A phenylalanine, set among other hydrophobic side chains on a helical stretch of the target, lay at the heart of the binding site, within reach of both helices of a 63-residue minibinder. The target was an SRPBCC family protein from Flavobacteriaceae. Every structure and every effect on binding described here was predicted by computation, and none was measured.

Target sequence: MKKKNYKNMKFFSGYKQKYICNEITLNSSPEQIWKEITDVMVNKFPYPIFLSILGVPKPVSAKVIKEGVGGYRVAHFSNDAEFQQEILEWDLHKKYRFSFNASDNFKVGHVMNLSNGPFEIKTGGYQLTRKSNGVLLELSSNYKLKGFIGFILHLPFRFVTYKFQKHLLKAIKTNCK

Starting binder: MLSKKDLKLLFDLTLETYNELQEIIKEQEKTGDEELFDKNVEEVDKKSDKRVDKVIKELDKNN

Structure prediction before any mutation:
């Protein structure tokens, strides 16, 4: 009797959905933080070279162009690439979420890898929560893993995503004061 | 931002996950038990998530 190929088993035949969230506490008002997260500049901060090796260009800026659900934001990268990201949720000064457009409009390795690779980011977003010791800013992403390769490389993908999120959160904190 | 220590941790965790999966594959090849394979792989996936999250907590402490 022939042995069953483990790569064809149910666990590896579909996508696994995952969520990652990082946070930072700021002393700025929710309104001030909202202004920053809807029009952020991060180009002056060091960018991990490991992300560049993976084909993820350095983030430069992101700006909400049309507010509200159905609106969009534009993210700019060091290679002059632009991501147009549809706004999926919008709660002024509290929360907004946006899609990663894997559409034909982007011809960068990051977008193509996110769309068709073993690691696919689907959405991202910010949430603000007023606490006794300041304002908690959360930056989160929903992503999918595909197949054997996605399973094996999940840890490095998740760790890289963690570093990227912390990089942005630290930049936002610095920009707020 | 990605330190040499962070790269080594990434490699070590990835290698550990690969080794654990290889043991699960050996067991499945021996027994043919597909349900146990899926269960054990899911457990390795959860264990790996906890390891990364533990590192995140440590980095936040040093911040």
């Amino acid at each position: 009797m022939k042995k069953k190929n483990y790569k064809n088993m149910k666990f590896f035949s579909g996508y696994k959905q995952k969520y990652i969230c990082n946070e930072i506490t700021l002393n700025s008002s929710p309104e001030q933080i909202w202004k920053e997260i809807t029009d952020v500049m991060v180009n002056k901060f060091p960018y991990p070279i490991f992300l560049s090796i993976l084909g993820v260009p350095k983030p430069v800026s992101a700006k909400v162009i049309k507010e509200g659900v159905g609106g969009y934001r534009v993210a700019h990268f060091s290679n002059d690439a632009e991501f147009q990201q549809e706004i999926l949720e919008w709660d002024l000064h509290k929360k907004y979420r946006f899609s990663f457009n894997a559409s034909d409009n982007f011809k960068v390795g990051h977008v193509m890898n996110l769309s068709n690779g073993p690691f696919e980011i689907k959405t991202g977003g910010y949430q603000l929560t007023r606490k006794s010791n300041g304002v908690l800013l959360e930056l989160s992403s929903n992503y999918k893993l595909k197949g054997f390769i996605g399973f094996i490389l999940h840890l490095p993908f998740r760790f890289v995503t963690y570093k990227f999120q912390k990089h942005l959160l630290k930049a936002i904190k610095t920009n707020c004061k | 931002m990605l330190s040499k220590k962070d790269l080594k941790l990434l490699f070590d965790l990835t290698l550990e996950t690969y080794n654990e999966l290889q043991e699960i594959i050996k067991e499945q090849e021996k027994t043919g038990d597909e349900e146990l394979f899926d269960k054990n792989v899911e457990e390795v996936d959860k264990k790996s998530d906890k390891r990364v999250d533990k590192v995140i907590k440590e980095l936040d402490k040093n911040n």

That phenylalanine was the target's F151, and the binder's T17, L21, V41, V44 and D45 gathered around it. The target's hydrophobic surface extended over F11, F12, F148, I152, L155 and F159, while its K4, K16, K18, R158 and K166 paired with acidic residues on binder helix 2. Each round made one or two swaps in the best design so far, called the incumbent, and was judged against it.

Round 1 made E42Q, and the prediction was that it left binding essentially unchanged. On helix 2, the glutamate had rested against the target's F11 and formed a salt bridge with K16. The neutral glutamine kept neither contact steadily. Elsewhere, binder I25 reached target F148, and binder F37 lost target M9. The salt bridge seemed to be worth little, as is common when water competes for the charges. The starting design remained the incumbent.

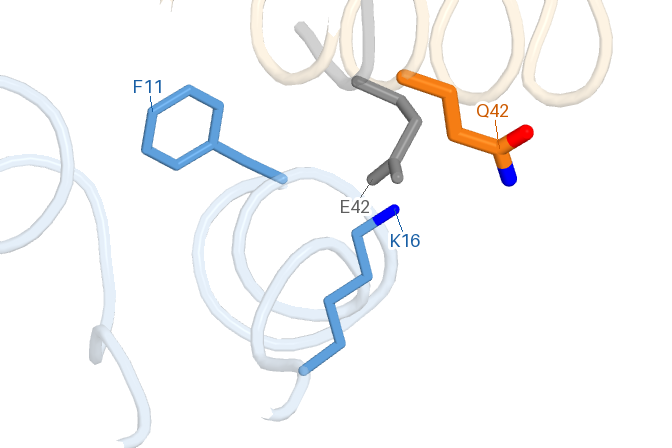
E42Q beside target F11 and K16, with the old side chain in gray, the new one in orange and the target's residues in blue. Only one of the repeated predictions is pictured each time, with dashes for its possible hydrogen bonds; the text goes by what most predictions agree on, which may be fewer bonds.

Round 2 combined T14V with D60E, and the computed outcome was flat for binding. On helix 1, threonine had only grazed the target, whereas the similarly shaped but nonpolar valine settled against its I152, L153 and P156. Near the end of helix 2, position 60 traded a salt bridge with target K166 for packing against Y162. Binder L21 also lost target I152, and binder D45 lost its bridge to K16. Gains and losses may have cancelled, and neither swap was kept.

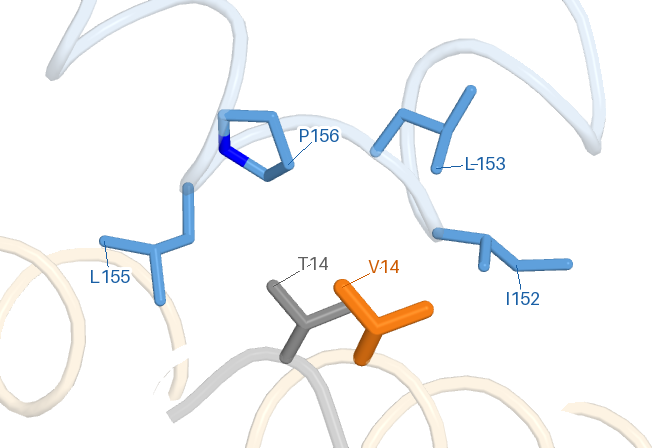
T14V with target I152, L153, L155 and P156.

In round 3, D38F did not appreciably alter the predicted association relative to the incumbent. The helix 2 aspartate had hovered at the edge of target M9, K10 and F11, and the phenylalanine made real contact with F11. However, the binder shifted, taking its F37 off target M9 and its V44 off F151. The new aromatic contact apparently came at the expense of existing ones, and the swap was set aside.

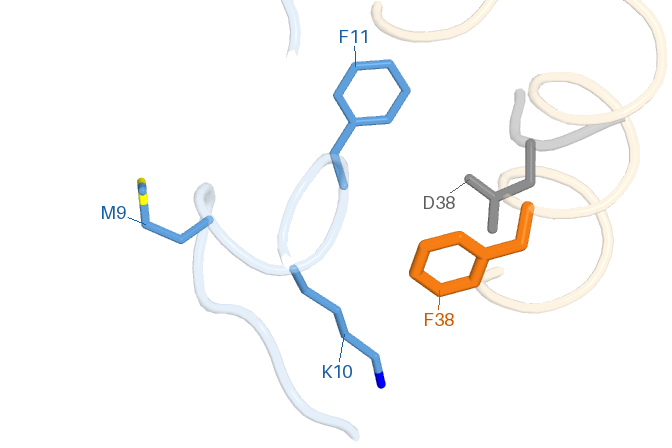
D38F next to target M9, K10 and F11.

For round 4, the model suggested that D60Y severely hindered recognition of the target. The aspartate had paired with target K166, but with tyrosine the binder could not be placed reliably. Glutamate had given up the same bridge in round 2 without evident harm, so the bulky ring or the missing negative charge was a likelier cause than the loss of that particular pairing. The incumbent stood.

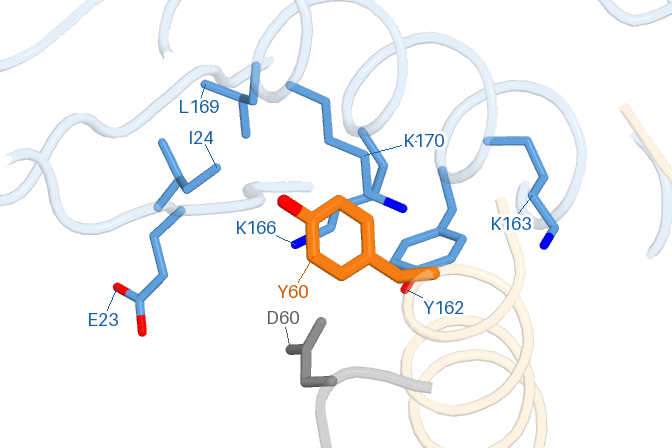
D60Y, with the variant laid onto the earlier design's pose, near target Y162, K163, K166 and K170.

In round 5, predicted binding with L21F held about level. This helix 1 leucine had nestled among target F12, F148, F151 and I152, and the larger phenylalanine exchanged I152 for Y6. Binder D38 picked up target K10 and F11, and binder D49 hydrogen-bonded to H154, while D45 lost its bridge to target K16. The aromatic cluster seemed to admit another ring without rewarding it, and leucine stayed.

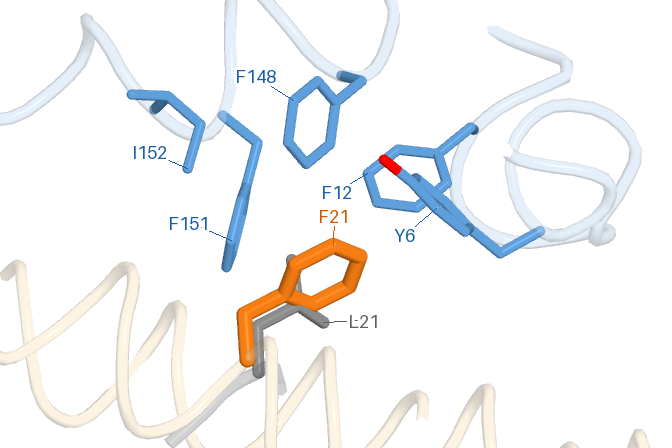
L21F among target Y6, F12, F148, F151 and I152.

Round 6 tried D45T, which was expected to weaken binding. From the middle of helix 2, the aspartate had bridged to target K16 and K18 while leaning on F151. Threonine has no charge and branches close to the backbone, which helices tend to dislike. Either feature might have contributed, but the variant gave no dependable pose in which to check. It was dropped.

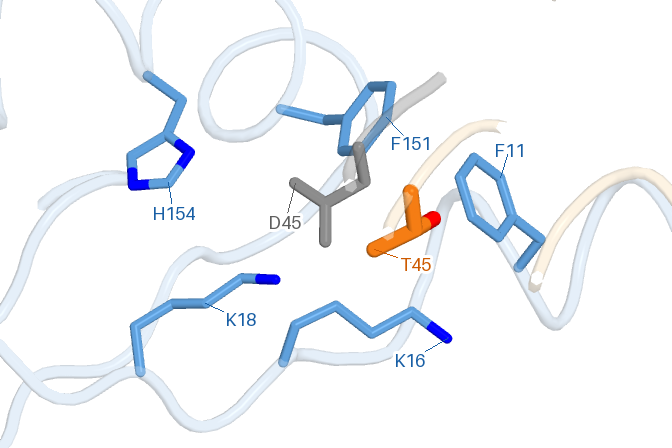
D45T with target F11, K16, K18, F151 and H154.

Round 7 paired E29Y with D45L, and the computed result was strongly negative for binding. E29, on helix 1, had made no lasting contact with the target, while leucine at 45 put a sizeable hydrocarbon where a carboxylate had met the target's lysines. That mismatch was a plausible cause, but the binder's placement was uncertain and the effects of the two swaps could not be separated. Both were discarded.

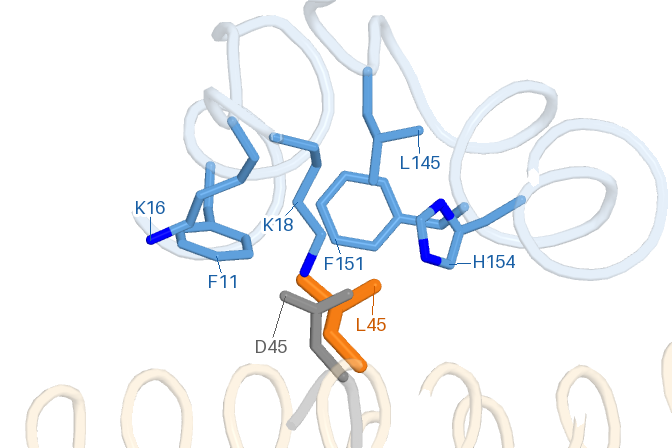
D45L amid target F11, K16, K18, L145, F151 and H154.

In round 8, E29I left the modelled association much as it was in the incumbent. Neither glutamate nor isoleucine engaged the target steadily from this position. A hydrophobic side chain generally helps only when it has a surface to cover, and this one apparently found none. The swap was not carried forward.

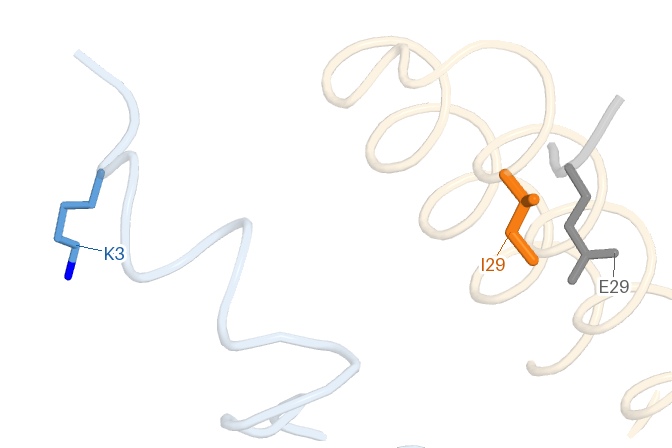
E29I shown with target K3.

Round 9 joined T17G to D60E, and the model suggested no real effect on recognition. On helix 1, threonine had lain against target F151, whereas glycine, with no side chain, scarcely reached F151 or I152. Position 60 again exchanged target K166 for Y162. The binder moved, bringing its S48 onto F151, while its D45 lost both F151 and K16. This rearrangement may have made up for the missing threonine. The incumbent was unchanged.

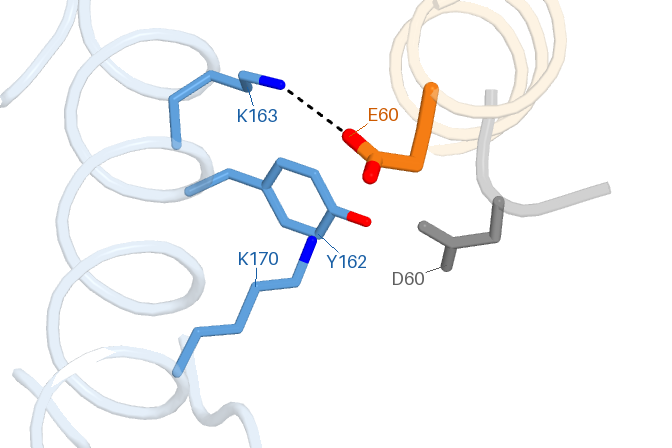
D60E, with the old binder laid onto the new pose, near target Y162, K163 and K170.

In round 10, computed binding with Q28N and D45A stayed about the same. On helix 1, the shorter asparagine let go of target M9 and only brushed K4 and Y6. Alanine at 45 gave up the salt bridges but fitted against target F11 and F151. Binder V41 gained target F12, and binder E42 lost its bridge to K16. Unless Q28N was compensating, the charge at 45 was dispensable, which suggested that threonine and leucine had been troublesome for their shape or size. Neither swap was retained.

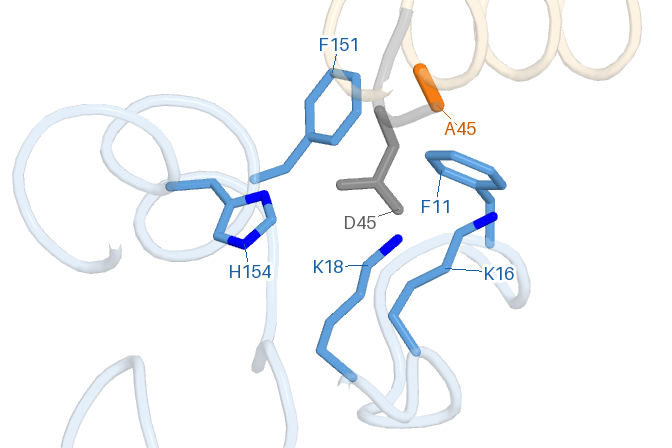
D45A beside target F11, K16, K18, F151 and H154.

Round 11 brought D45Q together with I56W, and the forecast was for much weaker binding. Glutamine put a longer, neutral side chain in place of the aspartate facing target K16 and K18. Farther along helix 2, tryptophan replaced an isoleucine that had rested on target Y162. Crowding at either site was conceivable, but no trustworthy pose emerged and neither swap could be blamed alone. The starting design was still the incumbent.

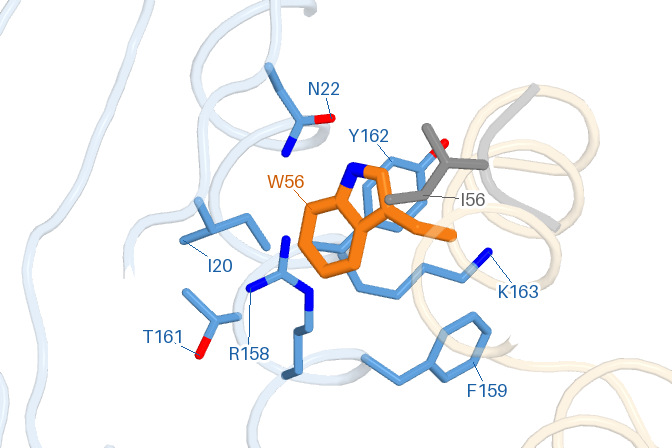
I56W, with the variant laid onto the earlier design's pose, near target R158, F159, Y162 and K163.

Round 12 tested V52I, and the computed outcome was positive for binding. The helix 2 valine had touched target L155 and R158. Isoleucine kept both and extended to H154. It retains valine's branched shape and adds one carbon, so it probably filled a small gap without disturbing its neighbours. The V52I design became the incumbent.

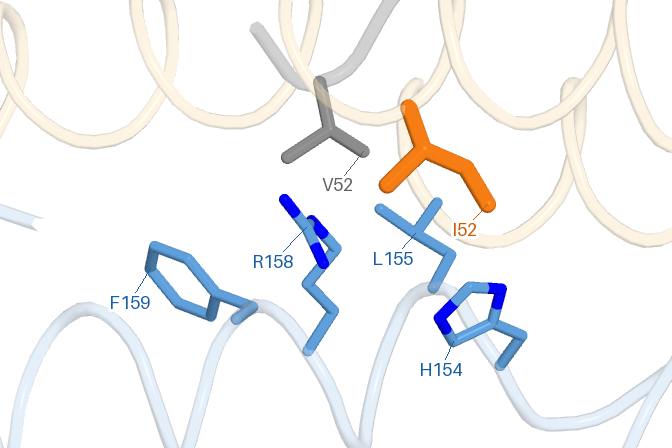
V52I with target H154, L155, R158 and F159.

In round 13, Y18L with D53N weakened the predicted association relative to the new incumbent. The helix 1 tyrosine had covered target F148 and I152, but leucine made only a glancing contact with I152. On helix 2, asparagine reduced the salt bridge with target R158 to a hydrogen bond. Among other changes, binder I52 lost target H154 and binder V55 lost L155, although D60 gained a bridge to target K166. Either swap could have caused the decline, and both were rejected.

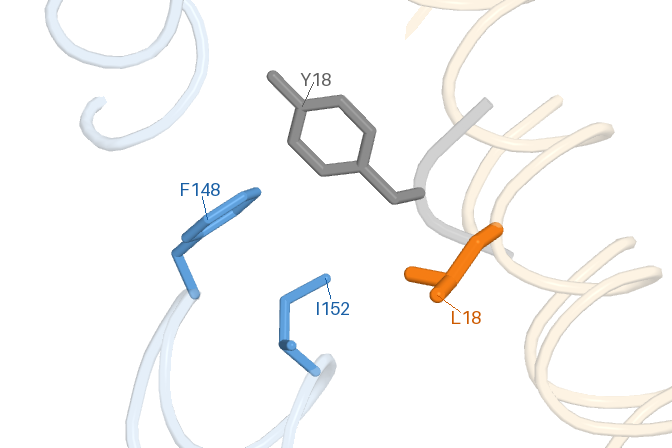
Y18L next to target F148 and I152.

For round 14, the model suggested that L10I enhanced recognition of the target. Both side chains lay against target L155 from helix 1, so the contacts did not explain the gain. A subtle difference in fit between the two isomers was one possibility. L10I joined V52I in the incumbent.

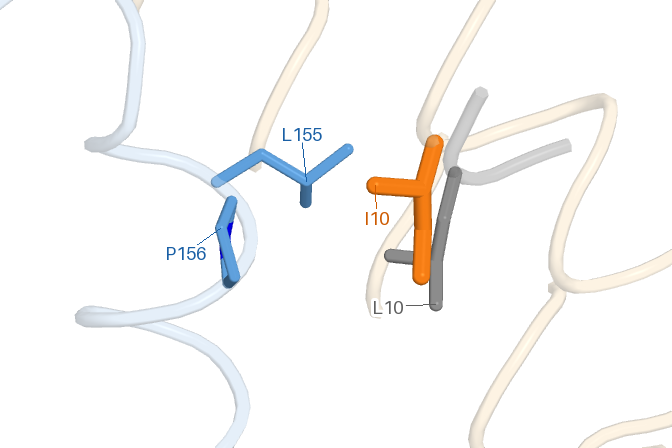
L10I beside target L155 and P156.

In round 15, predicted binding with V44L and L59I, both on helix 2, improved. In the incumbent, V44 no longer had a stable contact with the target, and the longer leucine reached F151. Position 59 stayed against target F159. Binder I10, T17 and L21 gained target F159, F151 and F12 respectively, while binder D60 lost a bridge to K163. Closer hydrophobic packing along the interface was a reasonable explanation, though neither swap was tested alone. Both entered the incumbent.

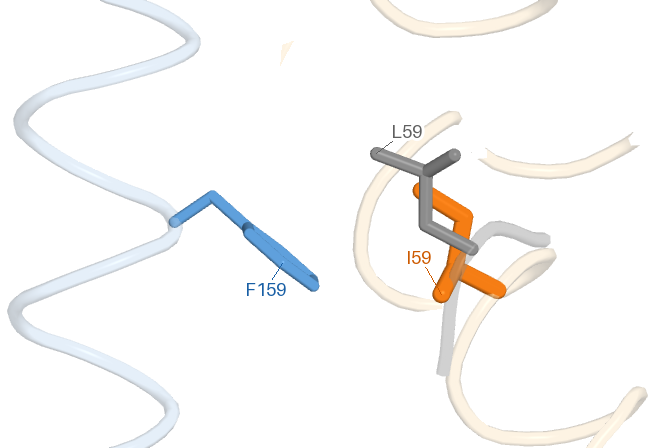
L59I shown with target F159.

Round 16 made I52W, which was expected to weaken binding greatly. Isoleucine had spanned target H154, L155 and R158, whereas tryptophan kept only L155, and binder V41 came away from target F12. A space that welcomed one carbon more than valine appeared unable to house an indole ring. Isoleucine was retained.

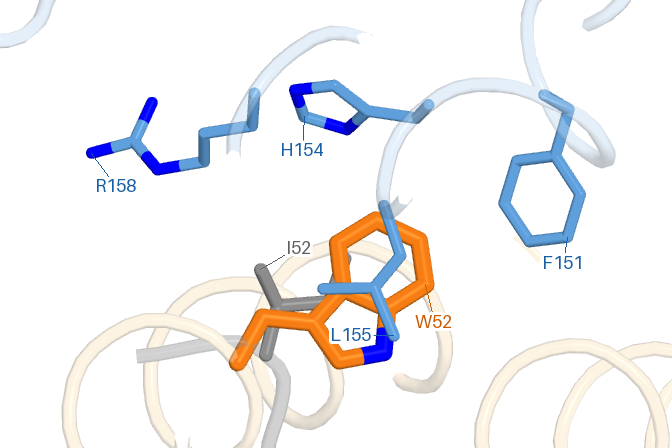
I52W with target F151, H154, L155 and R158.

Round 17 applied L21F to the current incumbent, and the computed result was negative for binding. As in round 5, the ring gained target Y6 and lost I152, and binder D49 hydrogen-bonded to H154. This time, binder T14, E34 and V41 also lost target I152, M9 and F12 respectively. The interface may by then have had less slack for a larger residue, which would explain how a swap could be neutral in one background and costly in another. Leucine stayed.

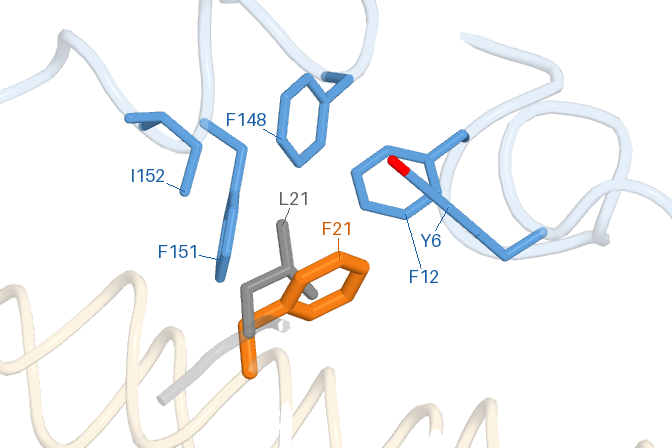
L21F shown against target Y6, F12, F148, F151 and I152.

In round 18, I59F sharply weakened the modelled association relative to the incumbent. Isoleucine had sat on target F159, but phenylalanine lay against K163 instead, and binder V55 and I56 both lost target L155. The ring probably did not fit where leucine and isoleucine had, and so loosened the neighbouring turn of helix 2 from the target. The swap was discarded.

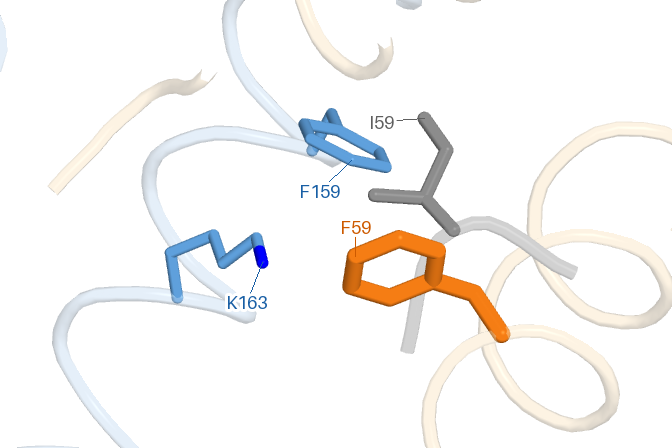
I59F near target F159 and K163.

The best design overall was the incumbent from round 15, carrying L10I, V44L, V52I and L59I. Its predicted binding was far better than that of the start, and its interface was modelled with confidence.

Final binder: MLSKKDLKLIFDLTLETYNELQEIIKEQEKTGDEELFDKNVEELDKKSDKRIDKVIKEIDKNN

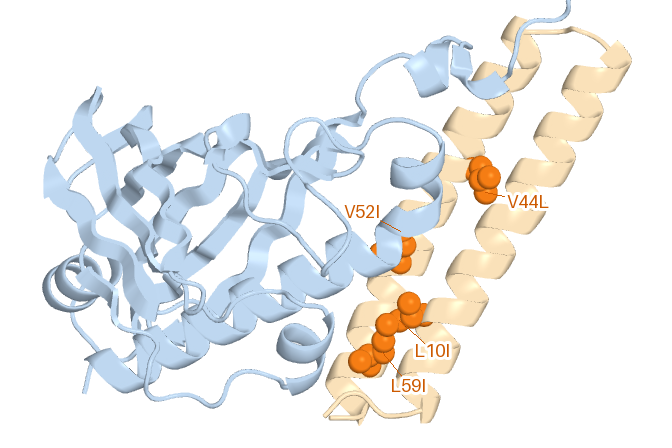
The whole final complex, with the target in pale blue, the binder in pale orange and the side chains that differ from the start as orange spheres.

Against this target, the predictions favored a continuous hydrophobic face built mostly from medium-sized aliphatic side chains. Binder T17, L21, V41 and L44 surrounded target F151, flanked by the binder's aromatic Y18 on F148 and I152 and its F37 on Y6, M9 and F12. Isoleucines at binder positions 10, 52, 56 and 59 covered the target helix around L155 and F159. The evidence was most direct at 10 and 52, since the swaps at 44 and 59 were made only as a pair.

Around that face, the favored design kept aspartates at 45 and 49 for target K18 and at 53 for R158, although the salt bridges from 42 and 60 appeared expendable. Position 45 seemed to accept only its aspartate or a small alanine among the residues tried. The predictions argued against aromatic rings at 52, 59 and 60, less strongly against one at 21, and against giving up Y18 and D53 together. What they rewarded was a small change of shape or length in a hydrophobic side chain that already faced the target.